# An antibody Fv against a molybdopterin synthase sulfur carrier subunit

A tryptophan on a loop was the most distinctive residue of this site on the Roseovarius molybdopterin synthase sulfur carrier subunit. Around it lay hydrophobic side chains, an arginine and several acids. Nothing here comes from a binding experiment: every structure and effect is a prediction.

Target: MVQVRIWGSLASATDDQTEVEIEAGTLRELLDGLAEKYPGLKPQLDRGVSVAIDGKVYNDSWFTPIQPDSEVVLLARLRGG

Starting Fv, numbered sequentially along each chain: VH: DVQLQESGPGLVKPSQSLSLTCSVTGYSIARNYNWNWIRQFPGNKLEWMGYINGSGGTYYNPSLKNRVSITRDTSKNQFFLKLNSVTAEDTARYYCTRFRFGLDYWGQGTLVTVSA VL: DIVMTQSQKFMSTSVGDRVSITCKASQNVLDLFAWYQQKPGQSPKLLIYSASTRYTGVPDRFTGSGSGTDFTLTINNMKSEDLADYFCQQGLRRLPTFGAGTKLELK

Here is the predicted structure of the unmutated complex.
């Protein structure tokens, strides 16, 4: 299980849960798991999101590995990123 | 309205443990968000000590290594700080806080002095 | 650790002035950034979160700007009640870190 912080306006799609747990070993698995558990996130995920993993931002590197103790933040797509 | 209030002894002898309670009203600590302990040293420096989240997961400042533990009693809506093996350098004002997208609710803080 | 640097420890100002307080992060913290106000004898109070979003009840004369590494808190039309310490904080990592503070004083 990976702890994911849901930042800003995205939390409205997770019933204001600002931290959630998702079973995932990669970024693709994380996004798929979020969409499955929180269907309200799907429109925002389809438009694109940024994911910070241990302080580094990823926008579309789907095979990026995620460790169980990784610090993960889900953000609305940032300008330029 | 969410309110947090710290309580506990204001004087602790060196090498003993510091124990504090945060009493929360207006929101269940088991429901959501991160429930933090933060201290402010003489000279105003702020240091995050750790948090317990809505599911009971705990995370600590690595610089406090093994000295700090945070626990809770959800039936009383309280969470607790324990800091072991204190020294004079642990003298500070201790706050409990809630984090949502910033530290949006703070207790009034309690001064803890470590002195022989 | 991400170091948050407030290069000015003290700033002299006058009522009615426009005041800008800066904070620099040692690495990119995106917009996961907050400003706090602390008056003597009081707890810190959240002013700005997500770099530029005013917290509930904060007057619109307080404006947060910046992203990444360079952040600014601006107070337009400074009032005597705004004399306080101001702290920045990053929330990108699970270990949040704070600046050392900037104290606003009257000239």
């Amino acid at each position: 299980m990976v702890q994911v912080r849901i930042w800003g306006s995205l939390a409205s799609a997770t019933d204001d849960q600002t931290e959630v747990e998702i079973e995932a070993g990669t970024l693709r698995e994380l996004l798929d798991g979020l969409a499955e558990k929180y269907p309200g996130l799907k429109p925002q995920l389809d438009r694109g999101v940024s994911v910070a993993i241990d302080g580094k931002v990823y926008n579309d590197s789907w095979f990026t590995p995620i460790q169980p103790d990784s610090e993960v933040v889900l953000l609305a797509r940032l300008r330029g990123g | 309205d969410v309110q947090l209030q710290e309580s506990g002894p204001g004087l602790v002898k060196p090498s003993q443990s510091l124990s504090l309670t945060c009493s929360v009203t207006g929101y269940s600590i088991a429901r959501n968000y991160n429930w933090n302990w933060i201290r402010q040293f003489p000279g105003n420096k702020l240091e995050w000590m750790g948090y317990i989240n809505g599911s009971g997961g705990t995370y600590y400042n690595p610089s406090l290594k093994n000295r700090v533990s945070i626990t809770r009693d959800t039936s009383k809506n309280q969470f607790f700080l324990k800091l072991n093996s204190v020294t004079a350098e642990d003298t500070a004002r201790y706050y409990c806080t809630r984090f949502r997208f910033g530290l949006d609710y703070w207790g009034q803080g309690t001064l803890v002095t470590v002195s022989a | 650790d991400i170091v948050m640097t407030q290069s000015q420890k003290f700033m002299s100002t006058s009522v009615g002035d426009r005041v800008s307080i800066t904070c620099k992060a040692s690495q990119n913290v995106l917009d996961l950034f907050a400003w706090y106000q602390q008056k003597p004898g009081q707890s810190p109070k959240l002013l700005i979160y997500s770099a530029s979003t005013r917290y509930t009840g904060v007057p619109d004369r307080f404006t947060g700007s910046g992203s990444g590494t360079d952040f600014t808190l601006t107070i337009n039309n400074m009032k005597s009640e705004d004399l306080a310490d101001y702290f920045c904080q990053q929330g990108l990592r699970r270990l949040p870190t704070f600046g050392a503070g900037t104290k606003l004083e009257l000239k």

In the starting model, VH F99, VH F101 and VL L32 packed against that tryptophan, target W7. CDR-H1 followed the target's D16–T18 loop, while VH N34, Y51 and N53 hydrogen-bonded to target E19. CDR-L3 met target R5 through its backbone and target E71 through two arginines.

## VL L92G

The predicted effect of VL L92G was strongly negative. The CDR-L3 leucine had packed against target G55 while its backbone hydrogen-bonded to target R5, and with glycine no reliable pose emerged. Glycine removes packing and adds flexibility, either of which could have unsettled the loop.

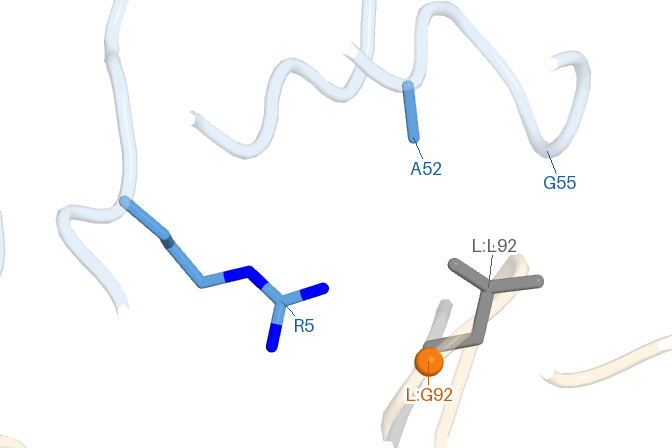
VL L92G, laid onto the earlier pose near target R5, A52 and G55, with the old side chain gray, the new one orange and target residues blue. Dashes in these pictures mark polar contacts in a single prediction; the text follows the consensus of the predictions, so the two can differ.

## VH F101P/VL L30S

With VH F101P/VL L30S, predicted affinity decreased sharply. The CDR-H3 phenylalanine had covered target W7, G8 and T18, and the CDR-L1 leucine had touched target V57 and L78. The candidate could not be placed with confidence. Lost hydrophobic packing was a plausible cause, as was proline's restriction of the backbone.

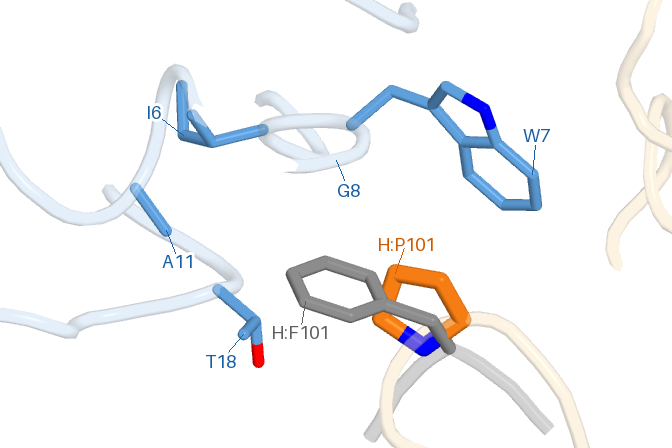
VH F101P beside target W7, G8 and T18.

## VH N32S/VL L32M

VH N32S/VL L32M was expected to enhance affinity and became the best design so far. Serine kept the asparagine's hydrogen bonds to the backbone of target D16 and T18, and methionine kept the leucine's packing on target W7, V73 and L75. VH R31 gained a salt bridge and a hydrogen bond with target D15, while VL S50 lost its bond to W7. The smaller serine may have let CDR-H1 settle closer, but neither substitution was tested alone.

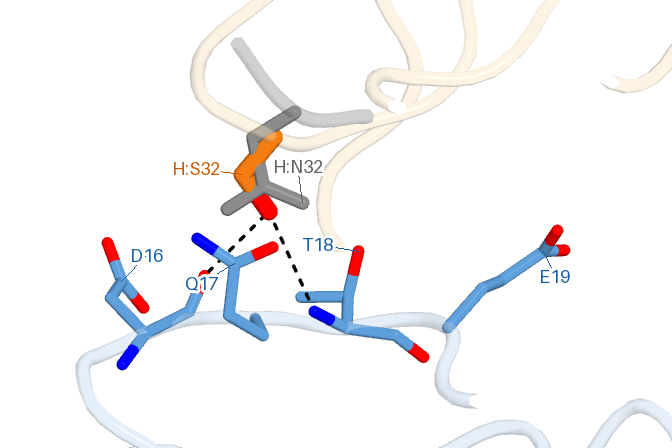
VH N32S along target D16, Q17 and T18.

## VH G57K/VL P96Y

The modelled interaction got stronger with VH G57K/VL P96Y, and both substitutions were carried forward. Neither original residue had made steady contact. The CDR-H2 lysine now leaned on target Q3, and the CDR-L3 tyrosine grazed target R5. VL R93 and R94 added contacts with target D54 and R5, respectively, although VH Y33 and R100 let go of target D16. The credit could not be divided.

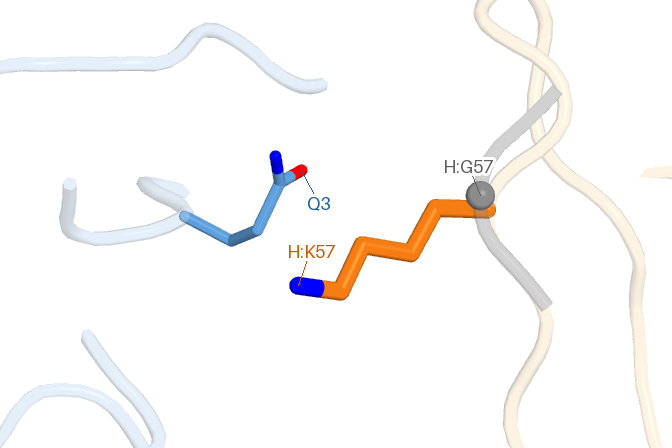
VH G57K next to target Q3.

## VH Y33R/VL R94H

Predicted affinity held about level with VH Y33R/VL R94H, so the pair was not kept. VH R33 traded the tyrosine's contacts with target T18 for a salt bridge to target D16. VL H94 retained the packing on target R5 and E71 and the backbone bond to E71, but lost the salt bridge to target E19. VH N34 and Y51 also lost their bonds to E19. Gains and losses may have cancelled.

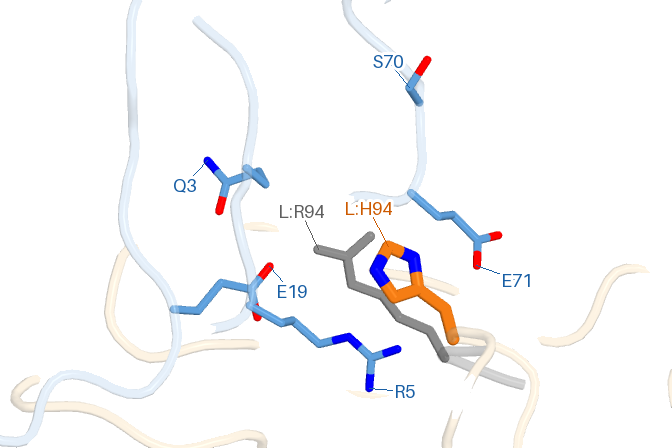
VL R94H among target R5, E19 and E71.

## VH K57F

VH K57F was computed to be neutral and was set aside. Phenylalanine packed on target Q3, as lysine had, and also reached target E21, while two hydrogen bonds from CDR-H1 disappeared. A positive charge seemed unnecessary here.

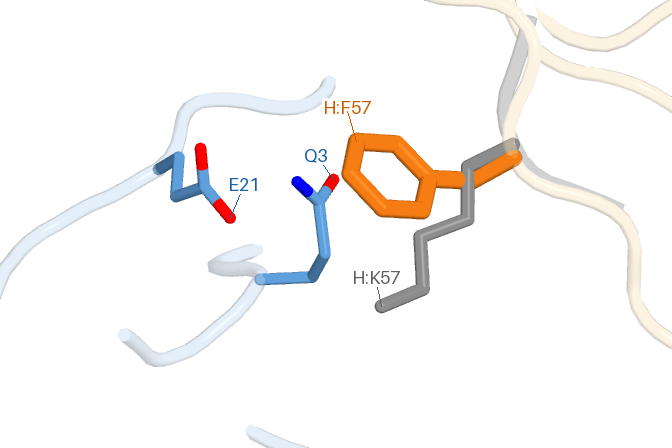
VH K57F near target Q3 and E21.

## VH K57R/VL L30Y

The modelled interaction was much the same with VH K57R/VL L30Y, and neither was adopted. Arginine added a hydrogen bond to target Q3 and a salt bridge to target E21. Tyrosine kept the packing on target V57 and L78 and bonded to the V57 backbone, but lost target L75. New polar contacts must pay for displaced water, which may explain why they brought no gain.

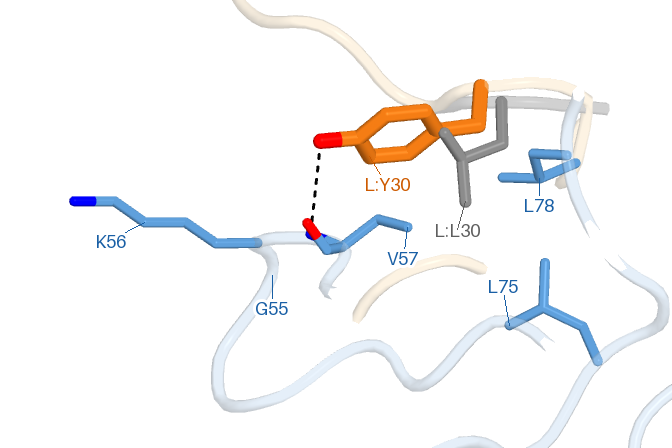
VL L30Y beside target V57, L75 and L78.

## VL L92N/R93D

VL L92N/R93D was expected to reduce affinity and was dropped. Asparagine preserved the backbone bond to target R5 but not the packing on target G55. Aspartate lost the arginine's contacts with target D54 and its salt bridge to target E71. Both the missing hydrophobic contact and an acid placed beside two acids could have contributed.

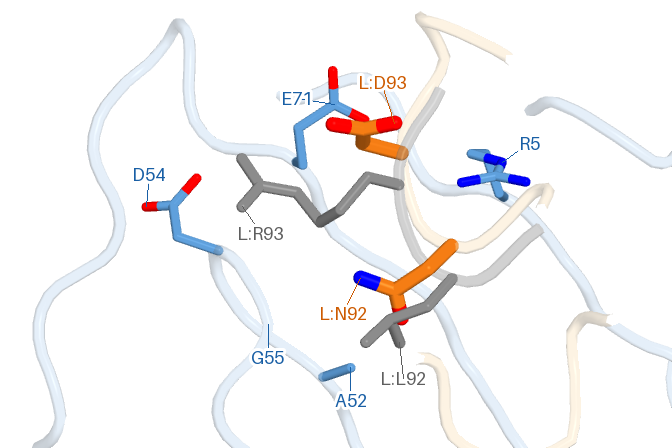
VL L92N/R93D facing target R5, D54, G55 and E71.

## VL R94D

On its own, VL R94D was computed to be highly unfavorable. The arginine had packed on target R5 and E71, bonded to E71 through its backbone and formed a salt bridge with target E19. Aspartate left no dependable pose. Since histidine had been tolerated without that bridge, repulsion from the glutamates or lost packing seemed likelier causes than the missing bridge alone.

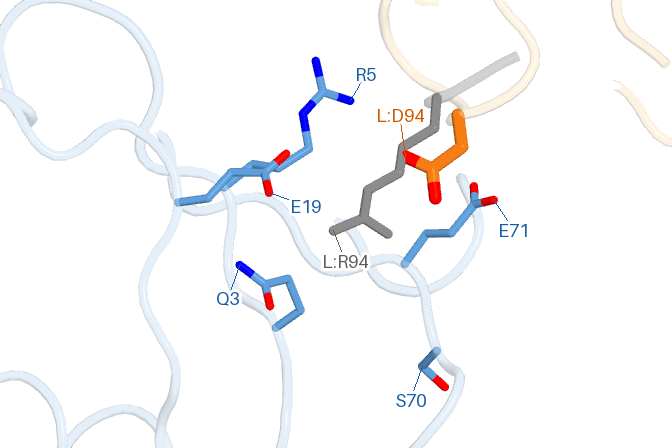
VL R94D near target R5, E19 and E71.

## VH K57G/VL L92F

VH K57G/VL L92F had little predicted effect and was not retained. Returning to glycine removed the contact with target Q3. Phenylalanine kept the backbone bond to target R5 and packed on target A52 as well as G55. This suggested that VL 92 accepted a larger hydrophobic residue, and that VH K57 was either dispensable or compensated for.

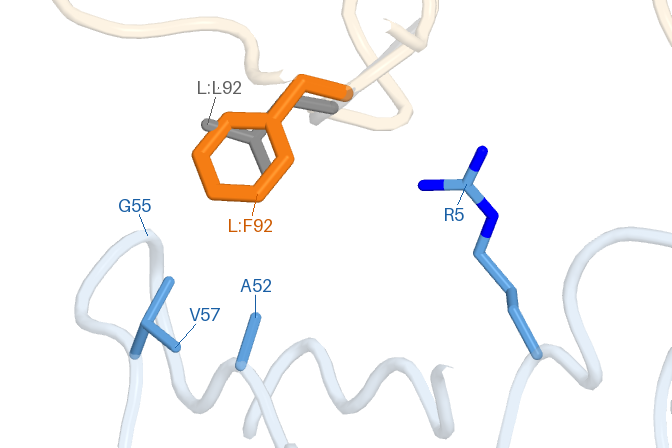
VL L92F against target A52 and G55.

## VH S32Q/VL L30V

Predicted affinity fell with VH S32Q/VL L30V, leaving the best design so far in place. Glutamine bonded to the backbone of target D16 and Q17 instead of D16 and T18, and VH R31 lost its hold on target D15 and Q17. Valine reached target L75 but no longer V57 or L78. The longer glutamine may have displaced CDR-H1, though the reduced VL packing could also have mattered.

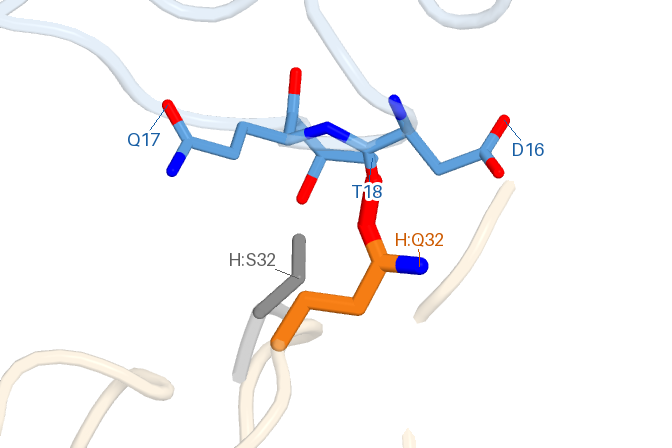
VH S32Q along target D16, Q17 and T18.

## VL L30P/R93V

For VL L30P/R93V, predicted affinity hardly moved, and the candidate was passed over. Proline preserved the leucine's packing on target V57, L75 and L78. Valine gave up the arginine's bonds to target D54 and E71, while VL Q27 and D31 gained hydrogen bonds to target G55 and W7, respectively. The arginine therefore appeared replaceable, at least in this pairing.

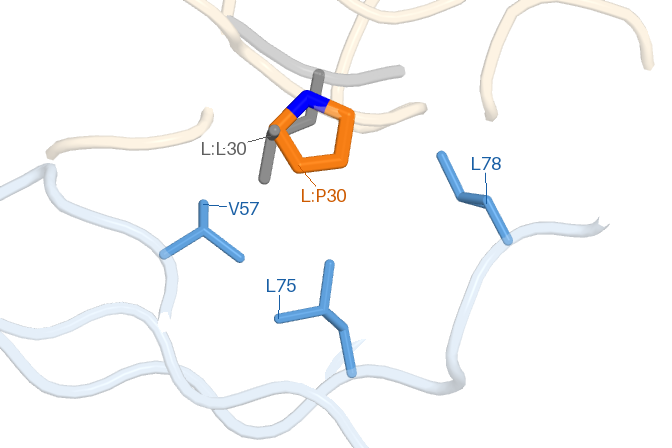
VL L30P beside target V57, L75 and L78.

## VL L92E/R94Y

The modelled interaction became far weaker with VL L92E/R94Y. Glutamate kept the backbone bond to target R5 but lost the packing on target G55. Tyrosine still packed on target R5 and E71, yet lacked both the salt bridge to target E19 and the backbone bond to E71. Either could have been responsible, but every candidate that lost the G55 packing at VL 92 had fared worse.

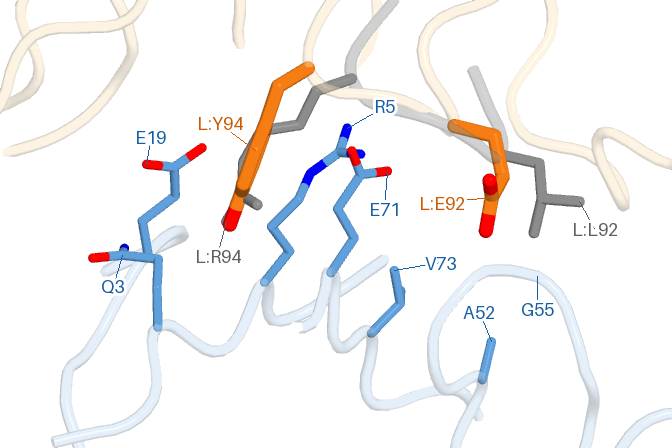
VL L92E/R94Y near target R5, E19, G55 and E71.

## VL G91A

The predicted effect of VL G91A was positive, making it the best design so far. Alanine made the same backbone bond to target R5 as glycine. VH Y33 and R100 regained target D16, but they had also done so in poorer candidates, so the contacts did not explain the gain. The methyl group may have steadied CDR-L3 in its bound shape.

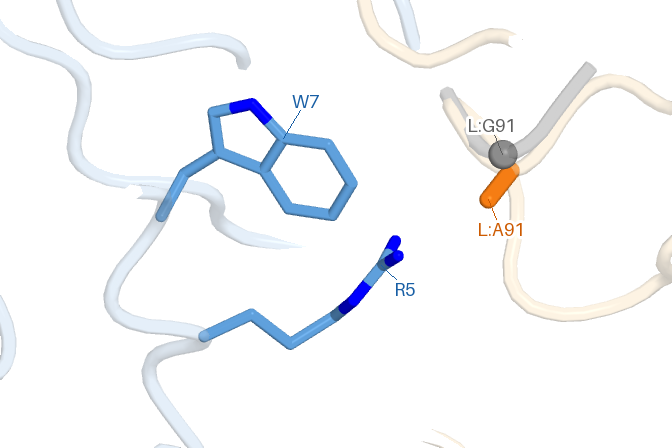
VL G91A near target R5 and W7.

## VH Y51H/N53S

VH Y51H/N53S left predicted affinity essentially unchanged and was not taken up. Both original CDR-H2 residues had hydrogen-bonded to target E19, and the asparagine also to target Q3. Histidine made no lasting contact and serine only brushed E19. Those bonds may have contributed little, or a new salt bridge from VH K57 to target E21 may have offset them.

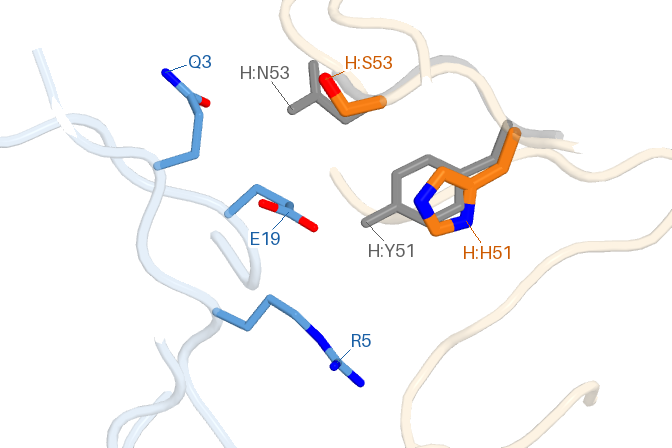
VH Y51H/N53S near target Q3 and E19.

## VH N34S/Y59F

The computed effect of VH N34S/Y59F was neutral, so it was left out. Serine lost the asparagine's hydrogen bond to target E19, while phenylalanine packed on target Q3, which the tyrosine had only skimmed. VL R94 also lost its salt bridge to E19. Again, no single bond to this glutamate looked essential.

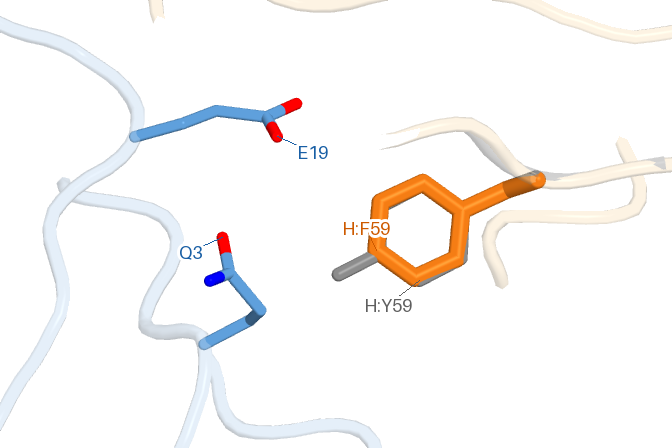
VH Y59F near target Q3 and E19.

## VH A30S

VH A30S made no appreciable difference to predicted affinity and was not kept. Neither residue at this CDR-H1 position touched the target consistently, so the added hydroxyl had no partner there.

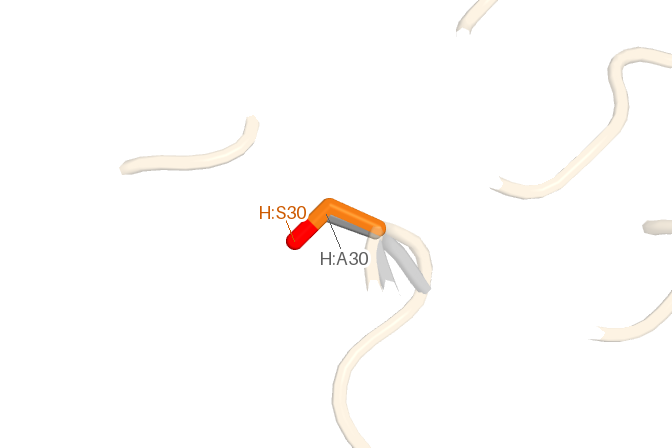
VH A30S, with no target residue close enough to be drawn.

## VH R100Y/VL S50L

With VH R100Y/VL S50L, the modelled interaction stayed about as strong, and the pair was not adopted. The CDR-H3 tyrosine replaced a salt bridge to target D16 with a hydrogen bond and added packing on target T18. The CDR-L2 leucine packed on target W7, which serine had scarcely reached. The extra packing may simply have balanced the lost charge pair.

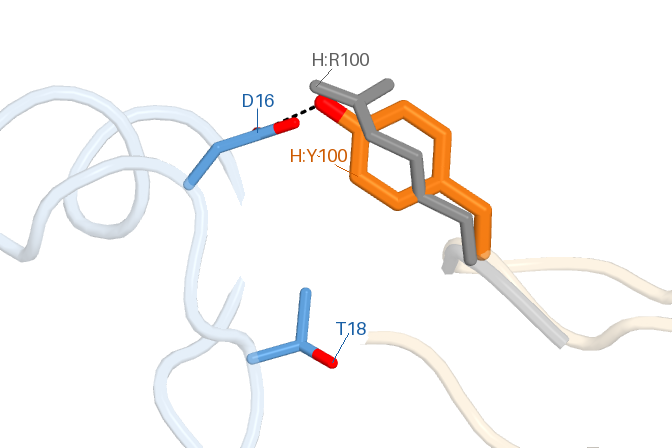
VH R100Y beside target D16 and T18.

## What the predictions favored

The best design overall combined VH N32S/G57K with VL L32M/G91A/P96Y. Its predicted affinity was far above that of the start, and its interface was modelled with confidence.

Final Fv: VH: DVQLQESGPGLVKPSQSLSLTCSVTGYSIARSYNWNWIRQFPGNKLEWMGYINGSGKTYYNPSLKNRVSITRDTSKNQFFLKLNSVTAEDTARYYCTRFRFGLDYWGQGTLVTVSA VL: DIVMTQSQKFMSTSVGDRVSITCKASQNVLDMFAWYQQKPGQSPKLLIYSASTRYTGVPDRFTGSGSGTDFTLTINNMKSEDLADYFCQQALRRLYTFGAGTKLELK

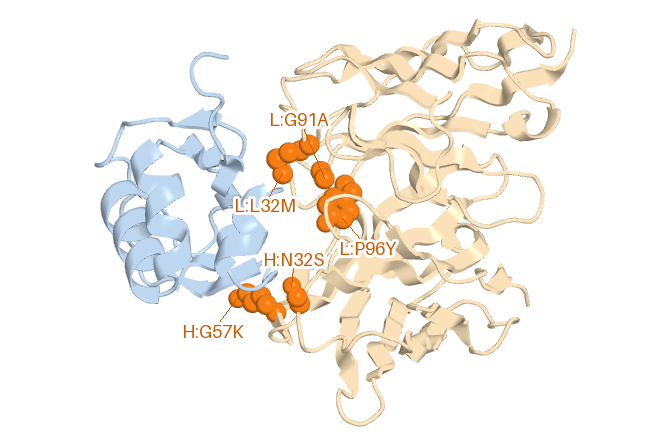
The whole final complex, with the target pale blue, the Fv pale orange and side chains that differ from the start as orange spheres.

The clearest preferences lay in CDR-L3, where the backbone of VL 91 and 92 bonded to target R5. The predictions favored alanine over glycine at VL 91 and a large hydrophobic residue, leucine or phenylalanine, at VL 92 against target G55. At VL 94, arginine or histidine preserved both the packing and the backbone bond to target E71.

Target W7 and the nearby hydrophobic surface were covered by aromatic VH F99 and F101, with methionine at VL 32. Leucine, proline and tyrosine, which all reached target V57, were tolerated at VL 30. Along the target's D15–T18 loop, the favored arrangement was a small polar residue at VH 32 beside VH R31, although that evidence came from paired substitutions.

The predictions argued against acids at VL 92–94, most directly at 94, against glycine at VL 92, and against giving up the packing of VH F101 and VL L30 together. Extra polar contacts around target Q3 and E21 brought no predicted gain, and individual bonds to target E19 appeared expendable.